# Tuning a minibinder against an Achromobacter helix-turn-helix domain-containing protein

Target, possibly one domain of the protein: MNAAKRYPRIEPLIKWLKVTPVAEARAQCLAQHTTWEYLRQIAYGYKLVGPRRGVAIERATGVPRRELRPHDYWLAWPDLPEPSDQEHTGEAELKRFP

Starting 80-residue binder: SESEEIFKKAIRLIRKHKRYAIKFLKKNELSESNKKEYIKEIKEIINFQLESYLEKASPEHRKKIEKEKEETFKEMDKVL

Here is the predicted structure of the unmutated complex.
Amino acid sequence: MNAAKRYPRIEPLIKWLKVTPVAEARAQCLAQHTTWEYLRQIAYGYKLVGPRRGVAIERATGVPRRELRPHDYWLAWPDLPEPSDQEHTGEAELKRFP
Amino acid sequence: SESEEIFKKAIRLIRKHKRYAIKFLKKNELSESNKKEYIKEIKEIINFQLESYLEKASPEHRKKIEKEKEETFKEMDKVL
């Protein structure tokens, strides 16, 4: 945990930002009705990625929505499959699901 | 019955959101403004996703779903 009080960094998005020329990144963001500046804020943990914005970012960058919100992507986007049964079962053993 | 299944799914949806939101808030040390932003986002997601369940639910189930939602929102606010 390298930045207290901020949201977790989204490493795949940071990688995309570093390898993509800025002019290209700006154009791809604008095509999806978002901005390069906003995307940087999300990547470095200054802004929360919401469900609608997550779809736009996935389209602009190719970074899957599940990697944008690892902690609850299946709840934010019900069309995505839930985490594995073992991951789910491990939590249930601590807090018994009905 | 279809009505009971809708009710169970709505309650489960609310409880899953709460569980993972509280887990996230406990795992990550967020500023007070970011905690408020996150909780507001989760409440908005819950409200949006419940719309179809509330439309399909019986009046009695709707009251129970709304009660569960209200209690959940209060519990999340206690993390602030």

The site includes target loop residues K5, Y7, P8, L48, R69 and H71, and helical residues P51, W74, L75 and A76. Below, target residues are always marked as such; all others are the binder's. Every structure and outcome here is computed, not measured.

Each round is compared with the incumbent, the best design so far. Swaps carry forward only where stated.

## Round 1: K16Y and I45F

Problem: Do aromatic rings help at K16 in helix 1 and I45 in helix 2?

Solution: The pair underperforms in silico. Y16 touches target W74 but gives up packing on target L75 and a salt bridge to target E82. F45 extends beyond target P51 to target R69, L75 and A76. Neither swap can be blamed individually.

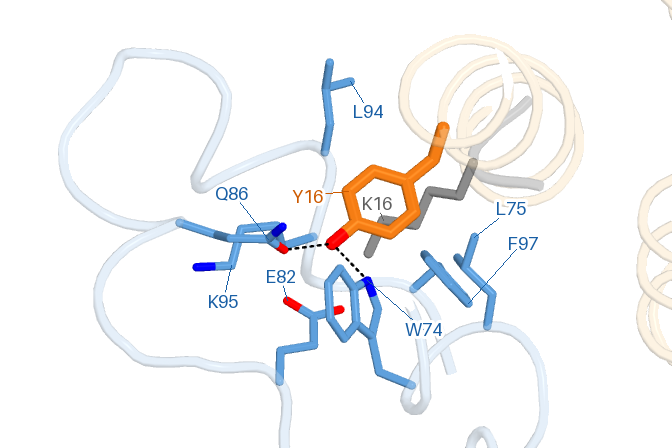
K16Y near target W74, L75 and E82, with the old side chain gray, the new orange and target residues blue. Here and below, any dashes link polar atoms that lie close in one sampled model; the text counts only contacts that most of the models share.

## Round 2: R19W and Y38Q

Problem: What happens with R19W in helix 1 and Y38Q in helix 2?

Solution: The calculation strongly disfavors them. Position 19 trades a hydrogen bond to target E91's backbone for contact with target L75. Position 38 exchanges packing against target L48 for hydrogen bonds to its backbone and target R69. The binder sits differently, which may outweigh these new bonds.

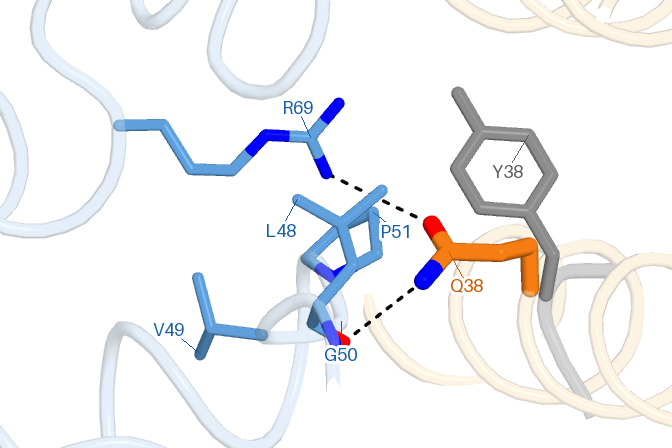
Y38Q near target L48 and R69, with the old binder overlaid on the new pose.

## Round 3: R19V

Problem: Does the smaller R19V matter in helix 1?

Solution: It ties with the incumbent. Valine loses the bond to target E91 and only grazes target E93 and L94, suggesting that bond is dispensable.

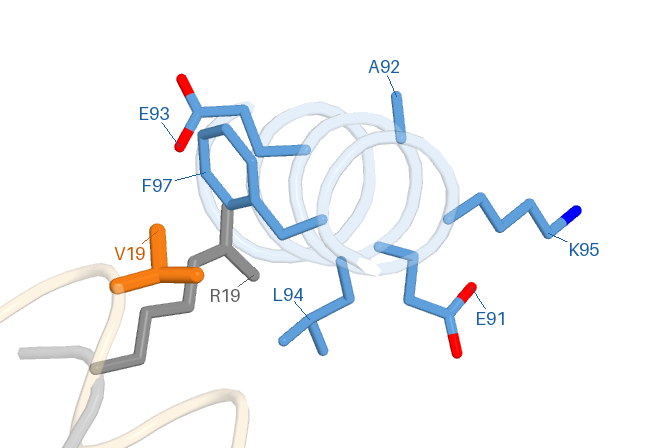
R19V near target E91, E93 and L94.

## Round 4: Y20W

Problem: How does Y20W, a larger ring in helix 1, fare?

Solution: The calculation sees little difference. Tryptophan still rests on target W74 and L75 but leaves target E91. Small gains elsewhere, including a hydrogen bond from H17 to target L75's backbone, bring no net advantage.

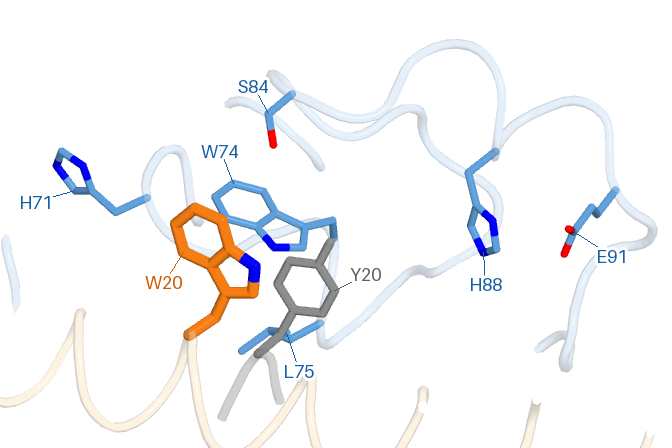
Y20W near target W74, L75 and E91.

## Round 5: K23M and Q49R

Problem: What follows from K23M in helix 1 with Q49R in helix 2?

Solution: The variant underperforms badly in silico. M23 touches target G90 in place of a salt bridge to target E91. R49 keeps the hydrogen bond to target L75's backbone and reaches target P78. Either change of charge could be responsible.

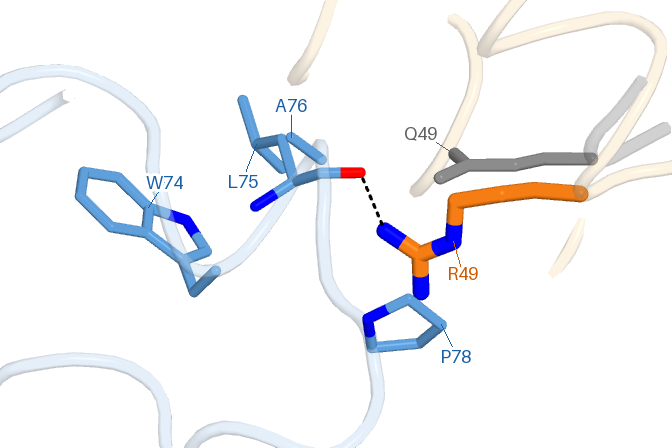
Q49R near target L75 and P78.

## Round 6: Y20F

Problem: Does Y20F, removing a hydroxyl in helix 1, change anything?

Solution: It is disfavored by the calculation. Phenylalanine retains target W74 and L75 and loses target E91, but so does the tolerated tryptophan. Perhaps this position prefers a larger aromatic side chain or one bearing a polar group.

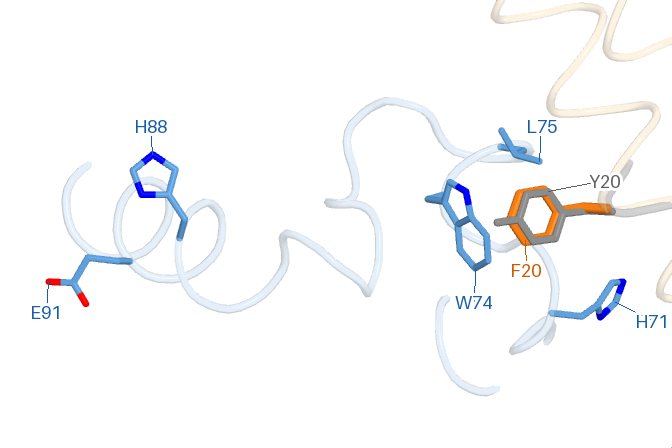
Y20F near target W74, L75 and H88.

## Round 7: S31N

Problem: What does S31N do in the loop between helices 1 and 2?

Solution: It falls far behind in silico. A backbone-to-backbone hydrogen bond with target K5 gives way to simple packing, and E41 stops packing on target L48. Serine's small size may let the two backbones align.

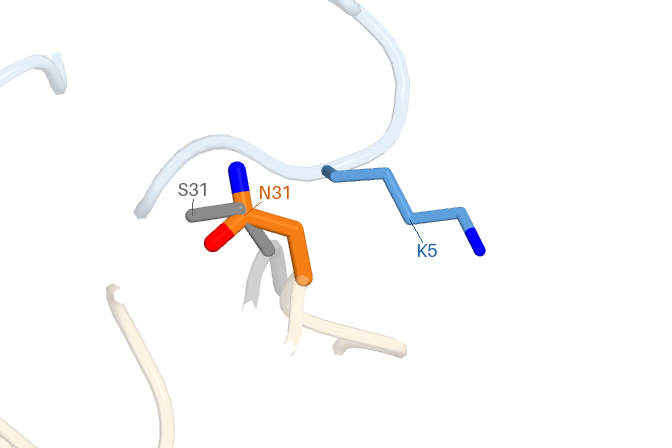
S31N beside target K5.

## Round 8: K16E

Problem: How does the charge reversal K16E in helix 1 fare?

Solution: It outperforms the incumbent in silico and is kept. Packing on target L75 survives, the salt bridge to target E82 disappears, and the binder shifts. These contacts do not explain the gain.

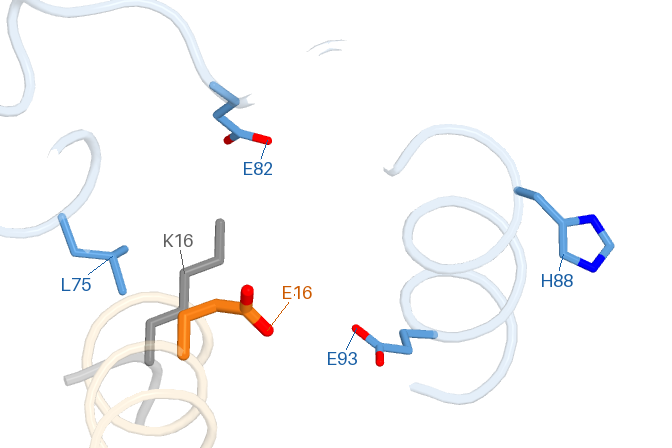
K16E near target L75 and E82.

## Round 9: H17Q

Problem: What is the effect of H17Q in helix 1?

Solution: The calculation heavily disfavors it. Histidine lies against target L75, whereas the glutamine variant cannot be placed reliably. The flat ring may supply a fit that a flexible amide lacks.

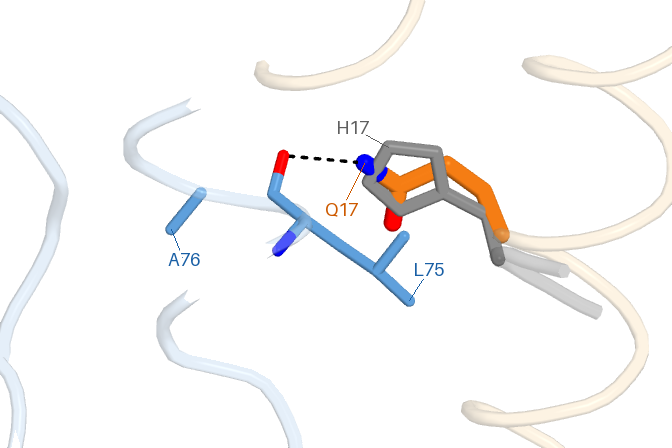
H17Q near target L75 and A76.

## Round 10: R15M and H17I

Problem: Do the hydrophobic swaps R15M and H17I suit helix 1?

Solution: They underperform severely in silico, leaving the binding arrangement uncertain. R15 has no steady contact to lose, so removing histidine from target L75 again looks the likelier cause, though it is not isolated here.

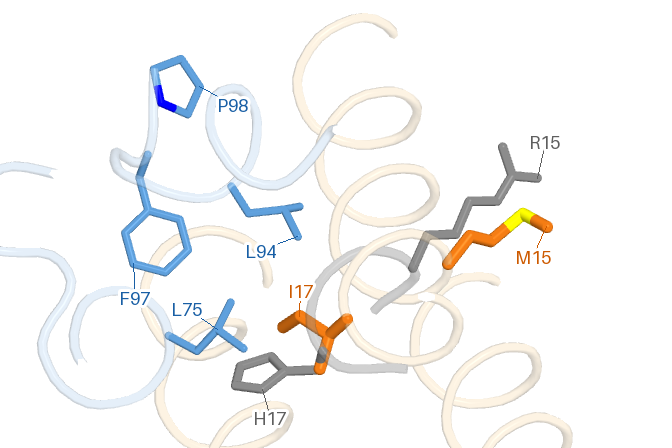
H17I and R15M near target L75, L94 and F97.

## Round 11: L30Y and Q49R

Problem: How does L30Y in the loop combine with Q49R in helix 2?

Solution: The pair is strongly disfavored by the calculation. L30 originally leans on target Y7 and Q49 bonds to target L75's backbone; the variant has no dependable placement. Both designs containing Q49R fare badly, but neither tests it alone.

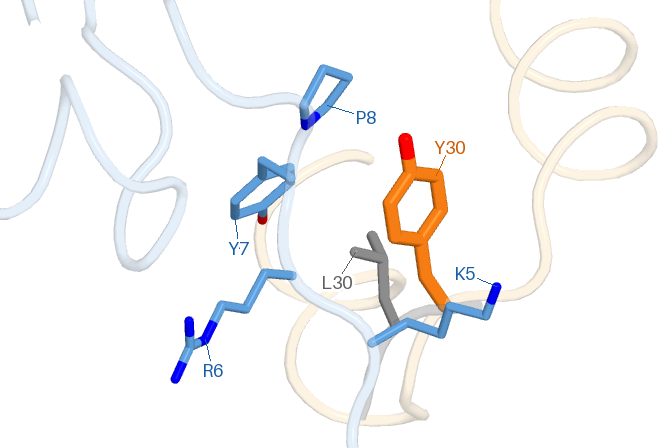
L30Y near target R6, Y7 and P8.

## Round 12: E37K

Problem: What does the charge reversal E37K do in helix 2?

Solution: The result is about level. Glutamate hydrogen-bonds to target Y7 and packs against it and target L48, while lysine merely brushes target Y7. Those contacts appear expendable.

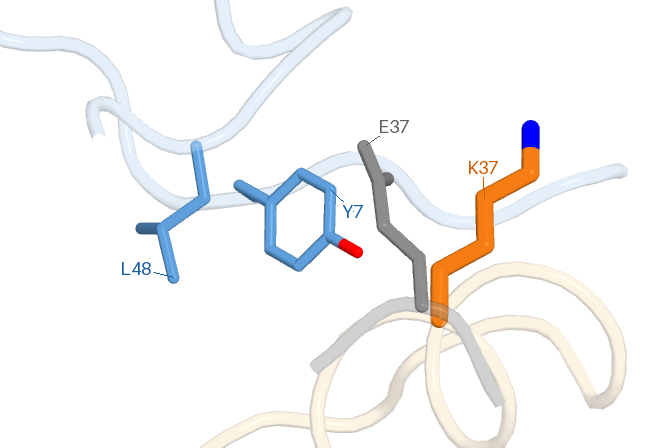
E37K near target Y7 and L48.

## Round 13: E37K, Y38W and E41K

Problem: What if helix 2 takes E37K, Y38W and E41K together?

Solution: The trio greatly underperforms in silico, with no trustworthy arrangement. In the incumbent, Y38 and E41 both touch target L48, Y38 bonds to target H71, and E41 pairs with target R69. Since E37K alone is tolerated, tryptophan's bulk or positive charge near target R69 may be responsible.

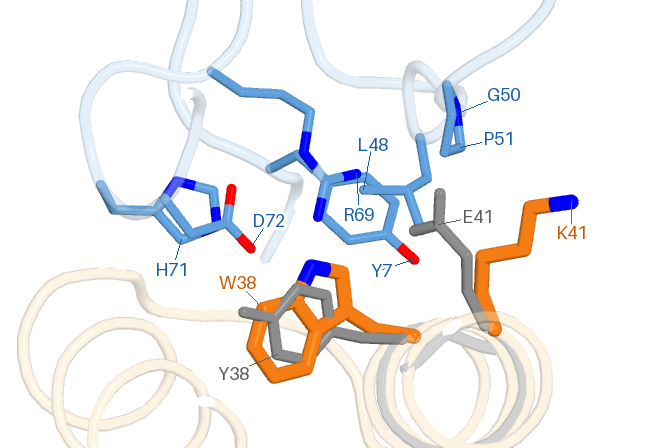
Y38W and E41K near target L48, R69 and H71, with the variant overlaid on the earlier pose.

## Round 14: R19Y and E29D

Problem: What comes of R19Y in helix 1 with E29D in the loop?

Solution: The calculation favors the pair, and both are kept. Where arginine only skims target T89, tyrosine packs against target E93 and F97. D29 preserves the salt bridge to target K5. The new packing may explain the gain, despite E16 now lying near like-charged target E82, but neither swap is tested alone.

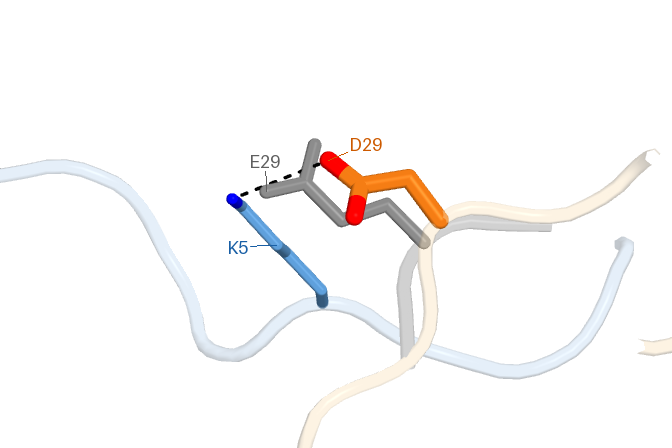
E29D beside target K5.

## Round 15: R15Y

Problem: Does R15Y in helix 1 make a difference?

Solution: Essentially none in silico. Unlike arginine, tyrosine settles against target L94 and K95, so extra contact need not improve a design.

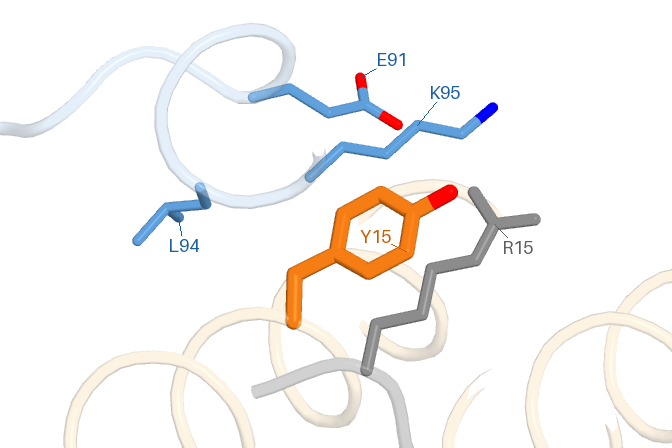
R15Y near target L94 and K95.

## Round 16: Y19A and Y20F

Problem: How does helix 1 respond to Y19A with Y20F?

Solution: The calculation disfavors this by a wide margin and cannot position the binder reliably. Alanine removes the ring touching target E93 and F97, while Y20, against target W74 and L75, loses its hydroxyl. Y20F is already costly in round 6, so alanine's share is unclear.

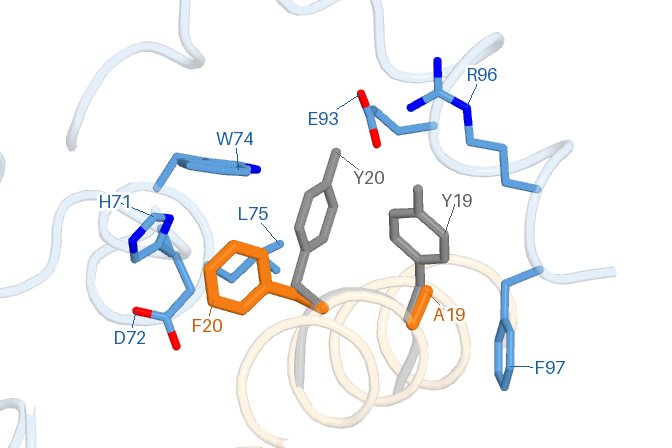
Y20F and Y19A near target W74, L75 and F97, with the variant overlaid on the earlier pose.

## Round 17: N28F, E41N and T72G

Problem: What results from N28F in the loop, E41N in helix 2 and T72G in helix 3?

Solution: Together they outperform the incumbent in silico and are kept. F28 retains contact with target P8 and adds target H71. N41 stays on target L48, replacing the salt bridge to target R69 with a hydrogen bond. Position 72 has no steady contact either way. Elsewhere, H17 gains a bond to target L75's backbone, while E16 leaves target L75 and Y19 leaves target E93. No single swap can claim the credit.

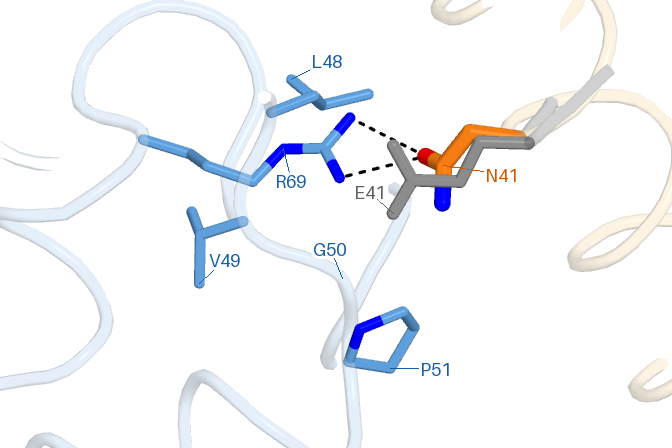
E41N near target L48 and R69.

## The design with K16E, R19Y, N28F, E29D, E41N and T72G

The best design overall: SESEEIFKKAIRLIREHKYYAIKFLKKFDLSESNKKEYIKNIKEIINFQLESYLEKASPEHRKKIEKEKEEGFKEMDKVL

It far outperforms the start in silico, and its interface is predicted with confidence.

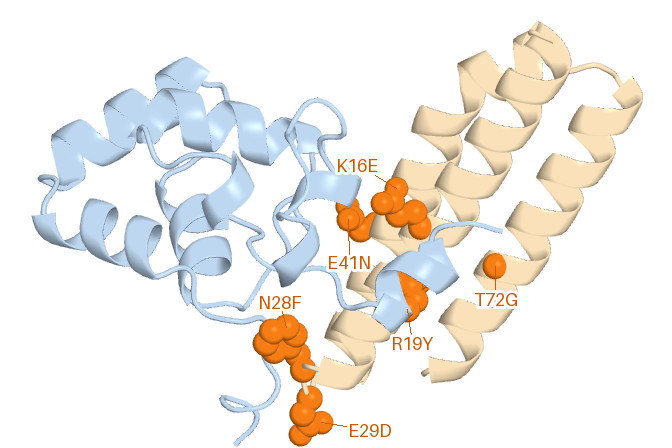
The final complex, with the target pale blue, the binder pale orange and side chains that differ from the start as orange spheres.

## What this target wants

The predictions favor rings against target W74 and L75: histidine at binder position 17, and tyrosine or tryptophan at 20. In the loop they favor S31, whose backbone pairs with target K5. The best model also has an acid at 29 facing that lysine, with hydrophobic F24, F28 and L30 around target Y7, P8 and H71.

Along helix 2, that model places Y38 on target L48, a hydrogen-bond acceptor at 41 beside target R69, I45 on target P51, and Q49 at target L75's backbone. E16 is favored for unclear reasons, and Y19 arrives in a favored pair but is not among the final contacts.

The predictions argue against H17Q, Y20F and S31N individually. Arginine at 49, lysine at 41 and replacements for Y38 also look best avoided, though that evidence comes only from combined swaps.